Interviewer: The target is an IrrE N-terminal-like domain-containing protein from Bacillales.

Target sequence: MKKESLDLVVRELLERSGSLAKIKLENHFPGNRIAGGKYSMGTHTITLYMEEIMKQCQQLFSSADRFLDYFTVVFAHELGHAEDTELEELANYLDSCITEQERCLTALKIEENAWAFAEKLLPDMDKAFMQKIIYHSLKPYREQLQVEPA

Starting minibinder sequence: NEEEEKRKRLLAKLKRGNSRNLEYGIGYPEPSPEALSALNKMSVEELEELKKEVEKEYEKDPDADISVEDLYKMYLKRKKKQ

Structure prediction before any mutation:
Amino acid sequence: MKKESLDLVVRELLERSGSLAKIKLENHFPGNRIAGGKYSMGTHTITLYMEEIMKQCQQLFSSADRFLDYFTVVFAHELGHAEDTELEELANYLDSCITEQERCLTALKIEENAWAFAEKLLPDMDKAFMQKIIYHSLKPYREQLQVEPA
Amino acid sequence: NEEEEKRKRLLAKLKRGNSRNLEYGIGYPEPSPEALSALNKMSVEELEELKKEVEKEYEKDPDADISVEDLYKMYLKRKKKQ
């Protein structure tokens, strides 16, 4: 993928969102999981992992043809975390001694907030493409809460 | 059984990792059976000691990513000192 295209998306979405988050583009997530992006509250930093984003794009769409669009969606989601004014309170609640159901509801709220922001940030994104990503992102939480799949 | 509820909640909290890191991803590897078994058998006292070590790591780096495997390594290191 062309680095110039990635840099343009980063610049445009930072400007559009008004975010002051630090942005890191890395090739590979250092852990054993397929994390395409990470928002770190302590440093106000978004890190995007190109190999993992490519793998996820291939898993969801059976192709890497939409890689730049998928990167854009993942980045918009992380910007949603970075700009979520409820996030500090919700994260603190997760740190308390709560039940697994309360944890799952709270985690779902955090992700729904981020996706709501991402959808507003990307009004011209292919809606079917966007909704498929959101569906798969939220599915583990909704299944655990016994919500029927959409 | 108030003490067992406290133990379960503390264990669940430690297993969740750093709530200040919000990751986006699909599919996560399972922790090793050895790490899970050890953590599930820990007493409230052992979990409290592990929590203190985790908090020290967060003081050094608020964005530290402390996995179940890392918790297990911390536990093993502590056992060797005793």

All structures and outcomes here are computed predictions about the interface, not measurements.

The first mutant makes R20->M, L22->T and I26->Y in the binder. R20 pairs with target E88, strand residue L22 nestles against target Y39, M41, H81, L87 and I110, and I26 touches target Q56 and L60. Does the modelled complex tighten or loosen?

Designer: It loosens, with no reliable pose, so the starting design remains the baseline. Threonine is probably too small and polar for that largely hydrophobic pocket, and methionine cannot form a salt bridge.

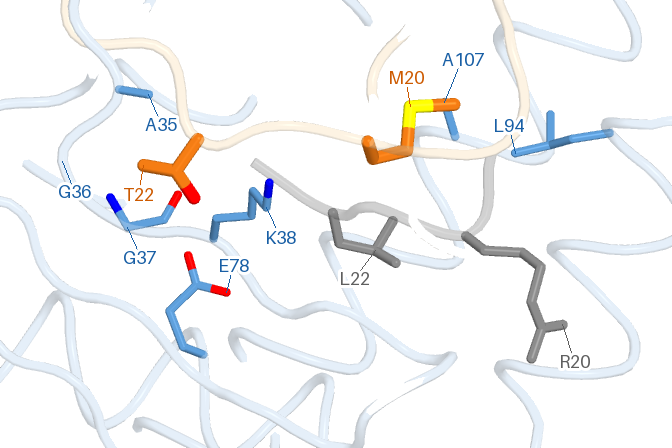
L22->T and R20->M overlaid on the earlier pose near target K38, E78 and L94, with old side chains gray, new ones orange and target residues blue. Dashes in these pictures mark polar contacts in a single prediction; the text follows the consensus of the predictions, so the two can differ.

Interviewer: Next come K13->L, L22->R and Y24->R. Helix residue K13 touches target D95, L22 sits in its pocket, and strand residue Y24 lies against target Y70, V74, H77 and W115. Should this bind worse than the baseline?

Designer: Yes, it is predicted to, and its placement is uncertain. Both arginines would bring charge into largely nonpolar sites, a likely cost.

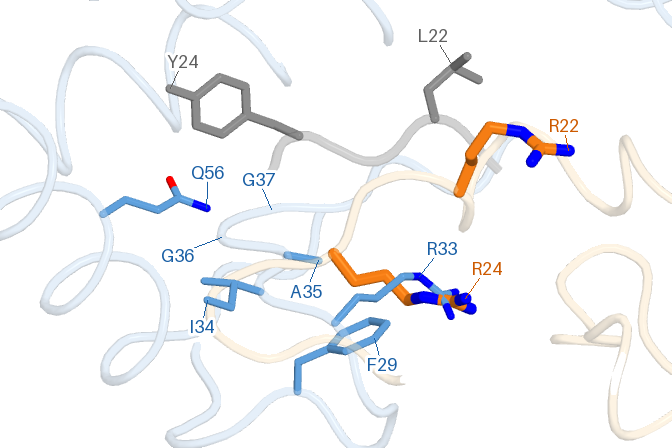
Y24->R and L22->R overlaid on the earlier pose near target R33, G37 and Q56.

Interviewer: Take L22->F in that pocket, I26->V beside target Q56, and D63->E, in a loop touching target S40 and T43. Does this raise, lower or preserve binding?

Designer: It raises predicted binding and becomes the baseline. F22 keeps the backbone bond to target Y39 and may fill the pocket better. V26 bonds backbone to backbone with target I34, and the longer E63 reaches target K24 for a salt bridge. Any of these could contribute.

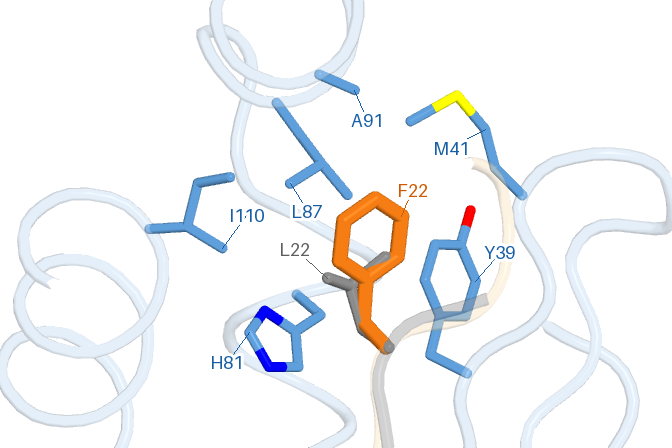
L22->F among target Y39, M41, H81, L87 and I110.

Interviewer: What do F22->L, E23->D and V26->G do to binding? F22 occupies the pocket, E23 pairs with target R33, and V26 holds the backbone of target I34.

Designer: They weaken it in the model. The R33 and I34 links survive, but L22 falls short of target I110. Poorer pocket filling and a floppier glycine loop are both plausible causes.

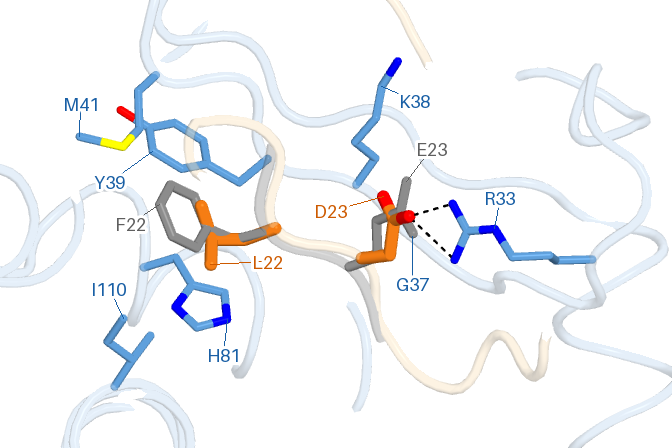
F22->L and E23->D near target R33, H81 and I110.

Interviewer: Would E5->A, Y24->F and P29->G hurt the binder's grip? E5 has no steady contact, Y24 hydrogen-bonds to target Y70, and P29 touches target N32.

Designer: No, predicted binding holds steady, and the baseline stays. G29 lets go of the target. F24 loses the Y70 hydrogen bond but keeps the ring's packing, suggesting the hydroxyl is dispensable.

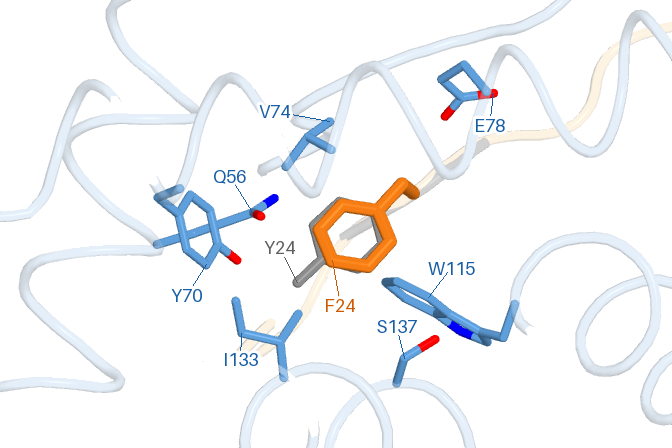
Y24->F among target Y70, V74, W115 and I133.

Interviewer: Now R20->S, Y24->M and E63->Y. R20 contacts target M41 and N92, Y24 lies against target W115, and E63 pairs with target K24. Weaker or stronger?

Designer: Far weaker, the model predicts, with no trustworthy pose. Losing an aromatic ring and two charges at once leaves the cause unresolved.

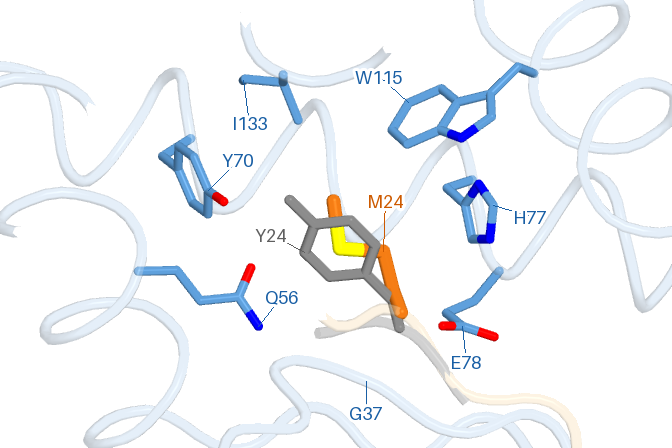
Y24->M near target Y70, H77 and W115.

Interviewer: Consider E5->F, R16->H and G25->L. E5 makes no lasting contact, helix residue R16 grazes target L94, D95 and R103, and G25 skims target I34 to G36 and Q56. Does the modelled complex tighten or loosen?

Designer: It loosens. H16 touches target R103 and L25 meets target R33 and A35, but the binder's Y24 loses its packing with target Y70 and I133. Bulk at position 25 may displace the neighbouring ring.

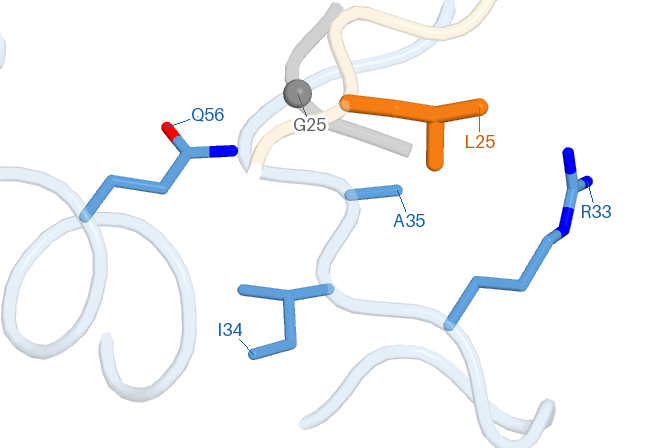
G25->L near target R33, A35 and Q56.

Interviewer: Should A12->D, Y24->F and E63->T bind worse than the baseline? A12 has no steady partner, Y24 bonds to target Y70, and E63 to target K24 and T43.

Designer: Yes, worse by prediction. F24 packs well and D12 makes no lasting contact, while T63 loses the K24 salt bridge and T43 hydrogen bond. Since F24 was tolerated earlier, I suspect position 63.

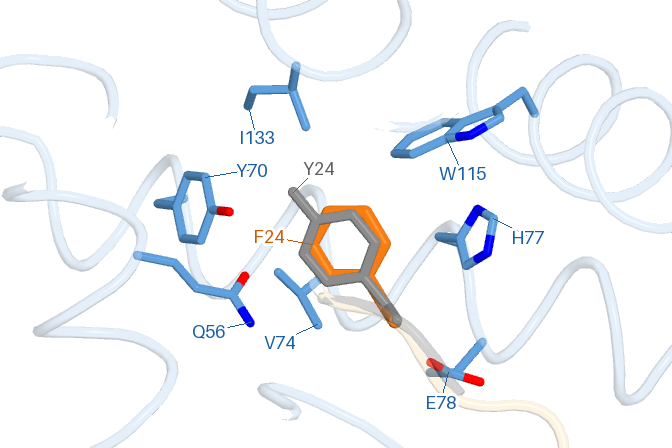
Y24->F beside target Y70, H77 and W115.

Interviewer: Do R9->M, P29->E and E63->H raise, lower or preserve binding? R9 touches target C97, P29 target N32, and E63 target K24, S40 and T43.

Designer: They lower predicted binding sharply, and the pose is unreliable. Histidine cannot supply the negative charge facing K24, though the other substitutions may matter too.

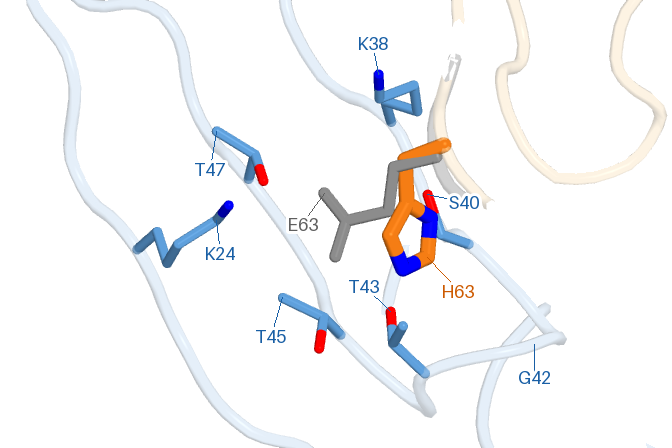
E63->H overlaid on the earlier pose near target K24, S40 and T43.

Interviewer: What does E63->H do alongside E23->Q and G27->K? E63 and E23 pair with target K24 and R33 respectively, and G27 brushes target I34.

Designer: Predicted binding weakens greatly, again without a dependable pose. Removing two acids and adding a lysine probably suits this positively charged surface poorly.

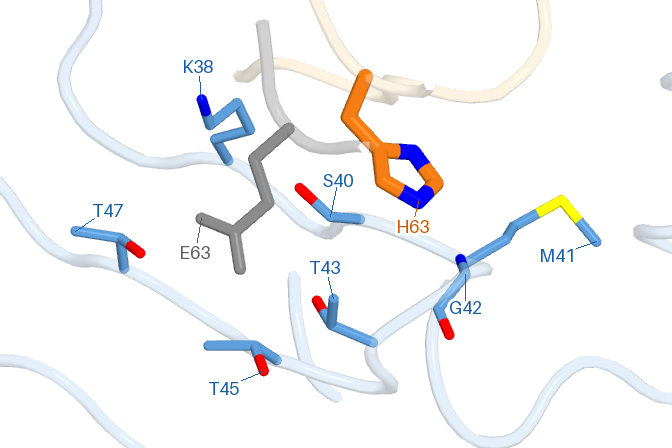
E63->H near target K38, S40 and T43.

Interviewer: Would R9->S, E23->D and D65->E hurt the grip? R9 touches target C97, E23 pairs with target R33, and loop residue D65 with target R33 and K38.

Designer: No, modelled binding is about the same, so the baseline stands. S9 only grazes C97, and both acids keep their salt bridges. Acid length seems flexible at these positions, which makes E23->D a less likely cause of the earlier drop.

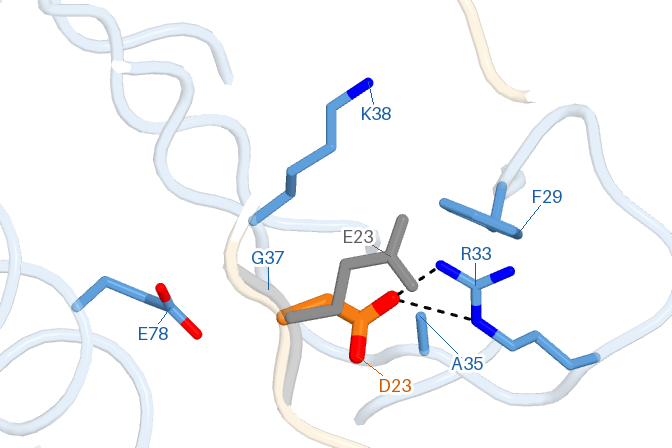
E23->D near target R33, A35 and K38.

Interviewer: Next are Y24->F, G27->Q and Y28->D. Y24 bonds to target Y70, G27 brushes target I34, and Y28 rests on target R33. Weaker or stronger?

Designer: Stronger in the prediction, and this becomes the baseline. Q27 packs against I34 and bonds to its backbone, while D28 adds a salt bridge to R33. F24 has not come with a gain before, so the loop substitutions probably explain this one.

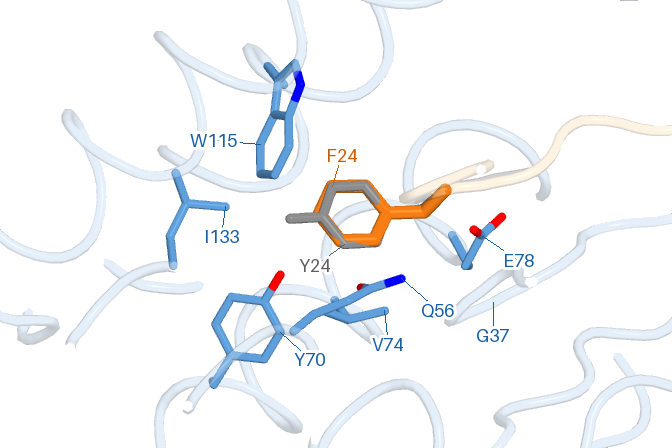
Y24->F among target Y70, V74, W115 and I133.

Interviewer: Do K13->L, E23->S and E63->V tighten or loosen the modelled complex? The old residues pair with target D95, R33 and K24, respectively.

Designer: They loosen it greatly. L13 still touches D95 and V63 still touches target S40, while S23 makes only glancing contacts. Each loses its salt bridge, and the cost may be cumulative.

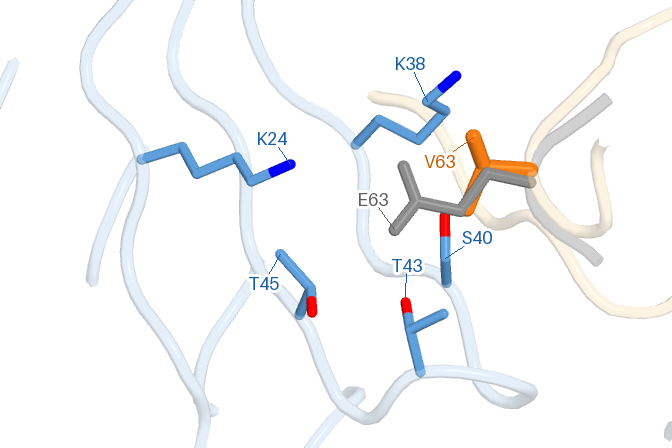
E63->V near target K24, S40 and T43.

Interviewer: Should F24->N, G25->N and K80->A bind worse than the baseline? F24 fills the site around target W115, G25's backbone bonds to target Q56, and K80 has no steady contact.

Designer: Yes, predicted binding falls. N24 keeps its backbone bonds to target G36 and G37, but its packing shrinks to target H77, and N25 trades Q56 for target A35. Strand pairing apparently cannot make up for the missing ring.

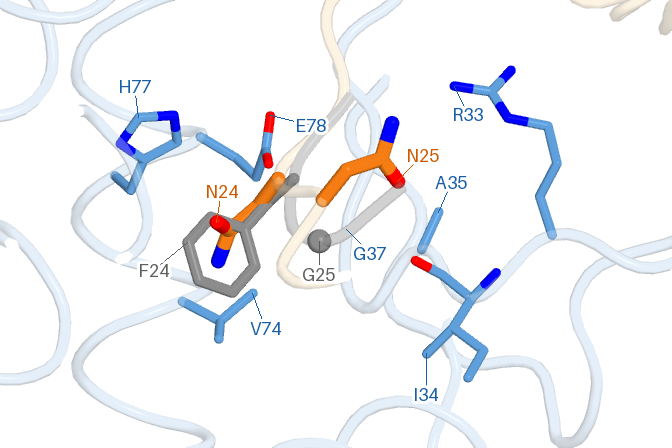
F24->N and G25->N near target A35, V74 and H77.

Interviewer: Do S19->W, R20->H and D65->T raise, lower or preserve binding? S19 touches target L94 and D95, R20 contacts target M41, N92 and D95, and D65 pairs with target R33.

Designer: They lower it greatly in the model. W19 finds no stable partner, H20 keeps only its backbone bond to M41, and T65 touches R33 without a salt bridge. The lost polar contacts are the likely reason.

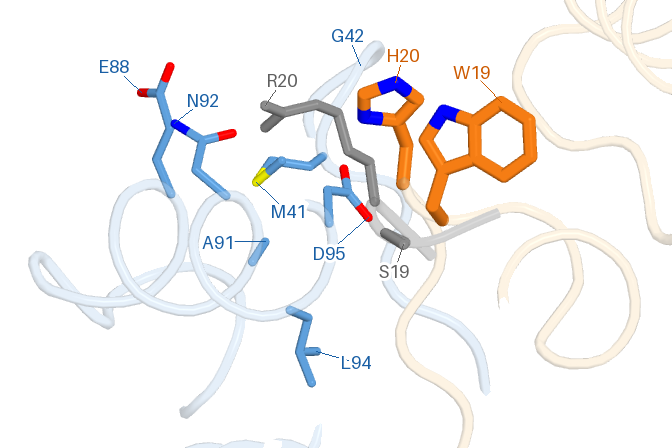
R20->H and S19->W near target M41, N92 and D95.

Interviewer: What do R20->A, Q27->L and P29->R do? R20 reaches target N92 and D95, Q27 holds target I34, and P29 touches target N32.

Designer: They weaken predicted binding greatly. A20 stays on target M41 but loses those polar partners, and L27 leaves I34 for target Q56. R29 gains contacts with target N32 to I34, which seemingly cannot compensate and put a positive charge beside target R33.

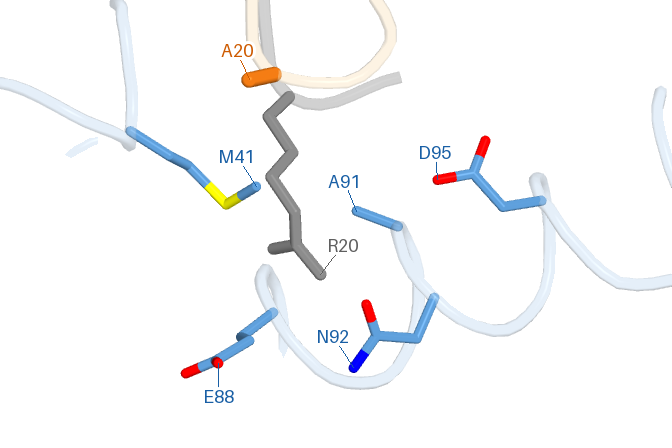
R20->A near target M41, N92 and D95.

Interviewer: Would Q27->V, E63->D and L71->Y hurt the grip? Q27 holds target I34, E63 pairs with target K24, and helix residue L71 has no steady target contact.

Designer: Yes, badly, according to the model. V27 retains I34, and D63 bonds to target G42 and T43 but misses K24. Reach seems to matter as well as charge, although Y71 could also disturb the binder's fold.

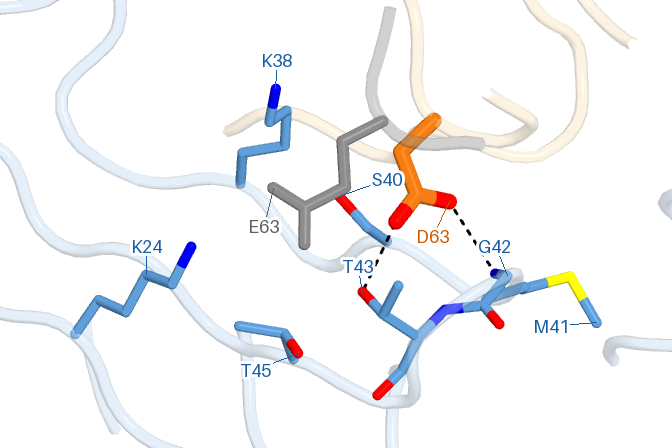
E63->D near target K24, G42 and T43.

Interviewer: Take K13->E, F22->P and F24->I. K13 pairs with target D95, while F22 and F24 fill their pockets and pair with the target's strand. Weaker or stronger?

Designer: Far weaker by prediction, with no credible pose. Proline lacks the backbone NH used in strand pairing, isoleucine removes a ring, and glutamate probably repels D95.

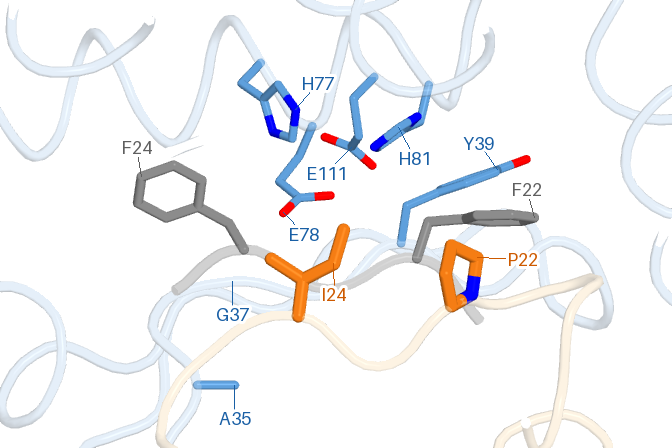
F24->I and F22->P overlaid on the earlier pose near target Y39, H77 and H81.

Interviewer: Do S19->K, E23->M and S67->D tighten or loosen the modelled complex? S19 hydrogen-bonds to target D95, E23 pairs with target R33, and loop residue S67 has no steady contact.

Designer: They tighten it, and all three are kept. K19 forms a salt bridge with D95, M23 lies across target F29, R33, A35 and K38, and D67 touches R33. Nonpolar packing may replace the charge at position 23, especially with other acids near R33.

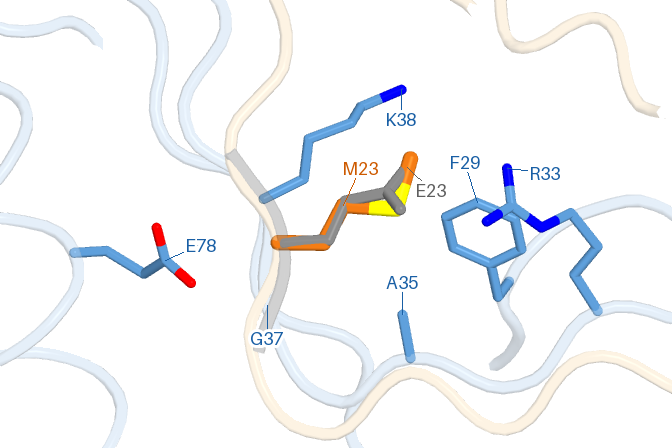
E23->M against target F29, R33, A35 and K38.

Interviewer: Which design is best overall?

Designer: That one, with a confidently modelled interface and far better predicted binding than the start. It carries S19->K, L22->F, E23->M, Y24->F, I26->V, G27->Q, Y28->D, D63->E and S67->D.

Final sequence: NEEEEKRKRLLAKLKRGNKRNFMFGVQDPEPSPEALSALNKMSVEELEELKKEVEKEYEKDPEADIDVEDLYKMYLKRKKKQ

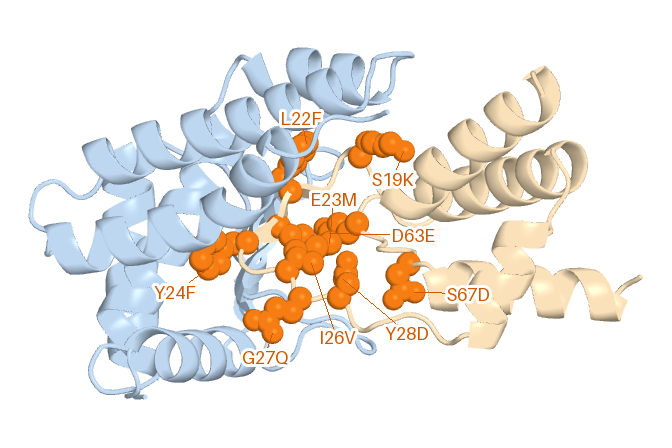
The final complex, with the target pale blue, the binder pale orange and side chains that differ from the start as orange spheres.

Interviewer: What does this target want from a binder?

Designer: Substitutions came in groups, so individual preferences are inferences. The predictions favor a strand paired with target G36 to Y39 and anchored by aromatic rings: phenylalanine at binder position 22, against target M41, H81, L87 and I110, and phenylalanine or tyrosine at 24, against target Y70, V74, H77 and W115. Between them, position 23 accepts methionine or an acid. Glycine suits 25, and glutamine at 27 holds target I34.

Around that core, they favor complementary charges: lysine at binder positions 13 and 19 and arginine at 20 for the surface around target E88 and D95, acids at 28 and 65 near target R33 and K38, and glutamate at 63 to reach target K24. They disfavor small polar or charged residues at either anchor, proline in the strand, larger residues at 25, and replacing the binder's R20 or E63.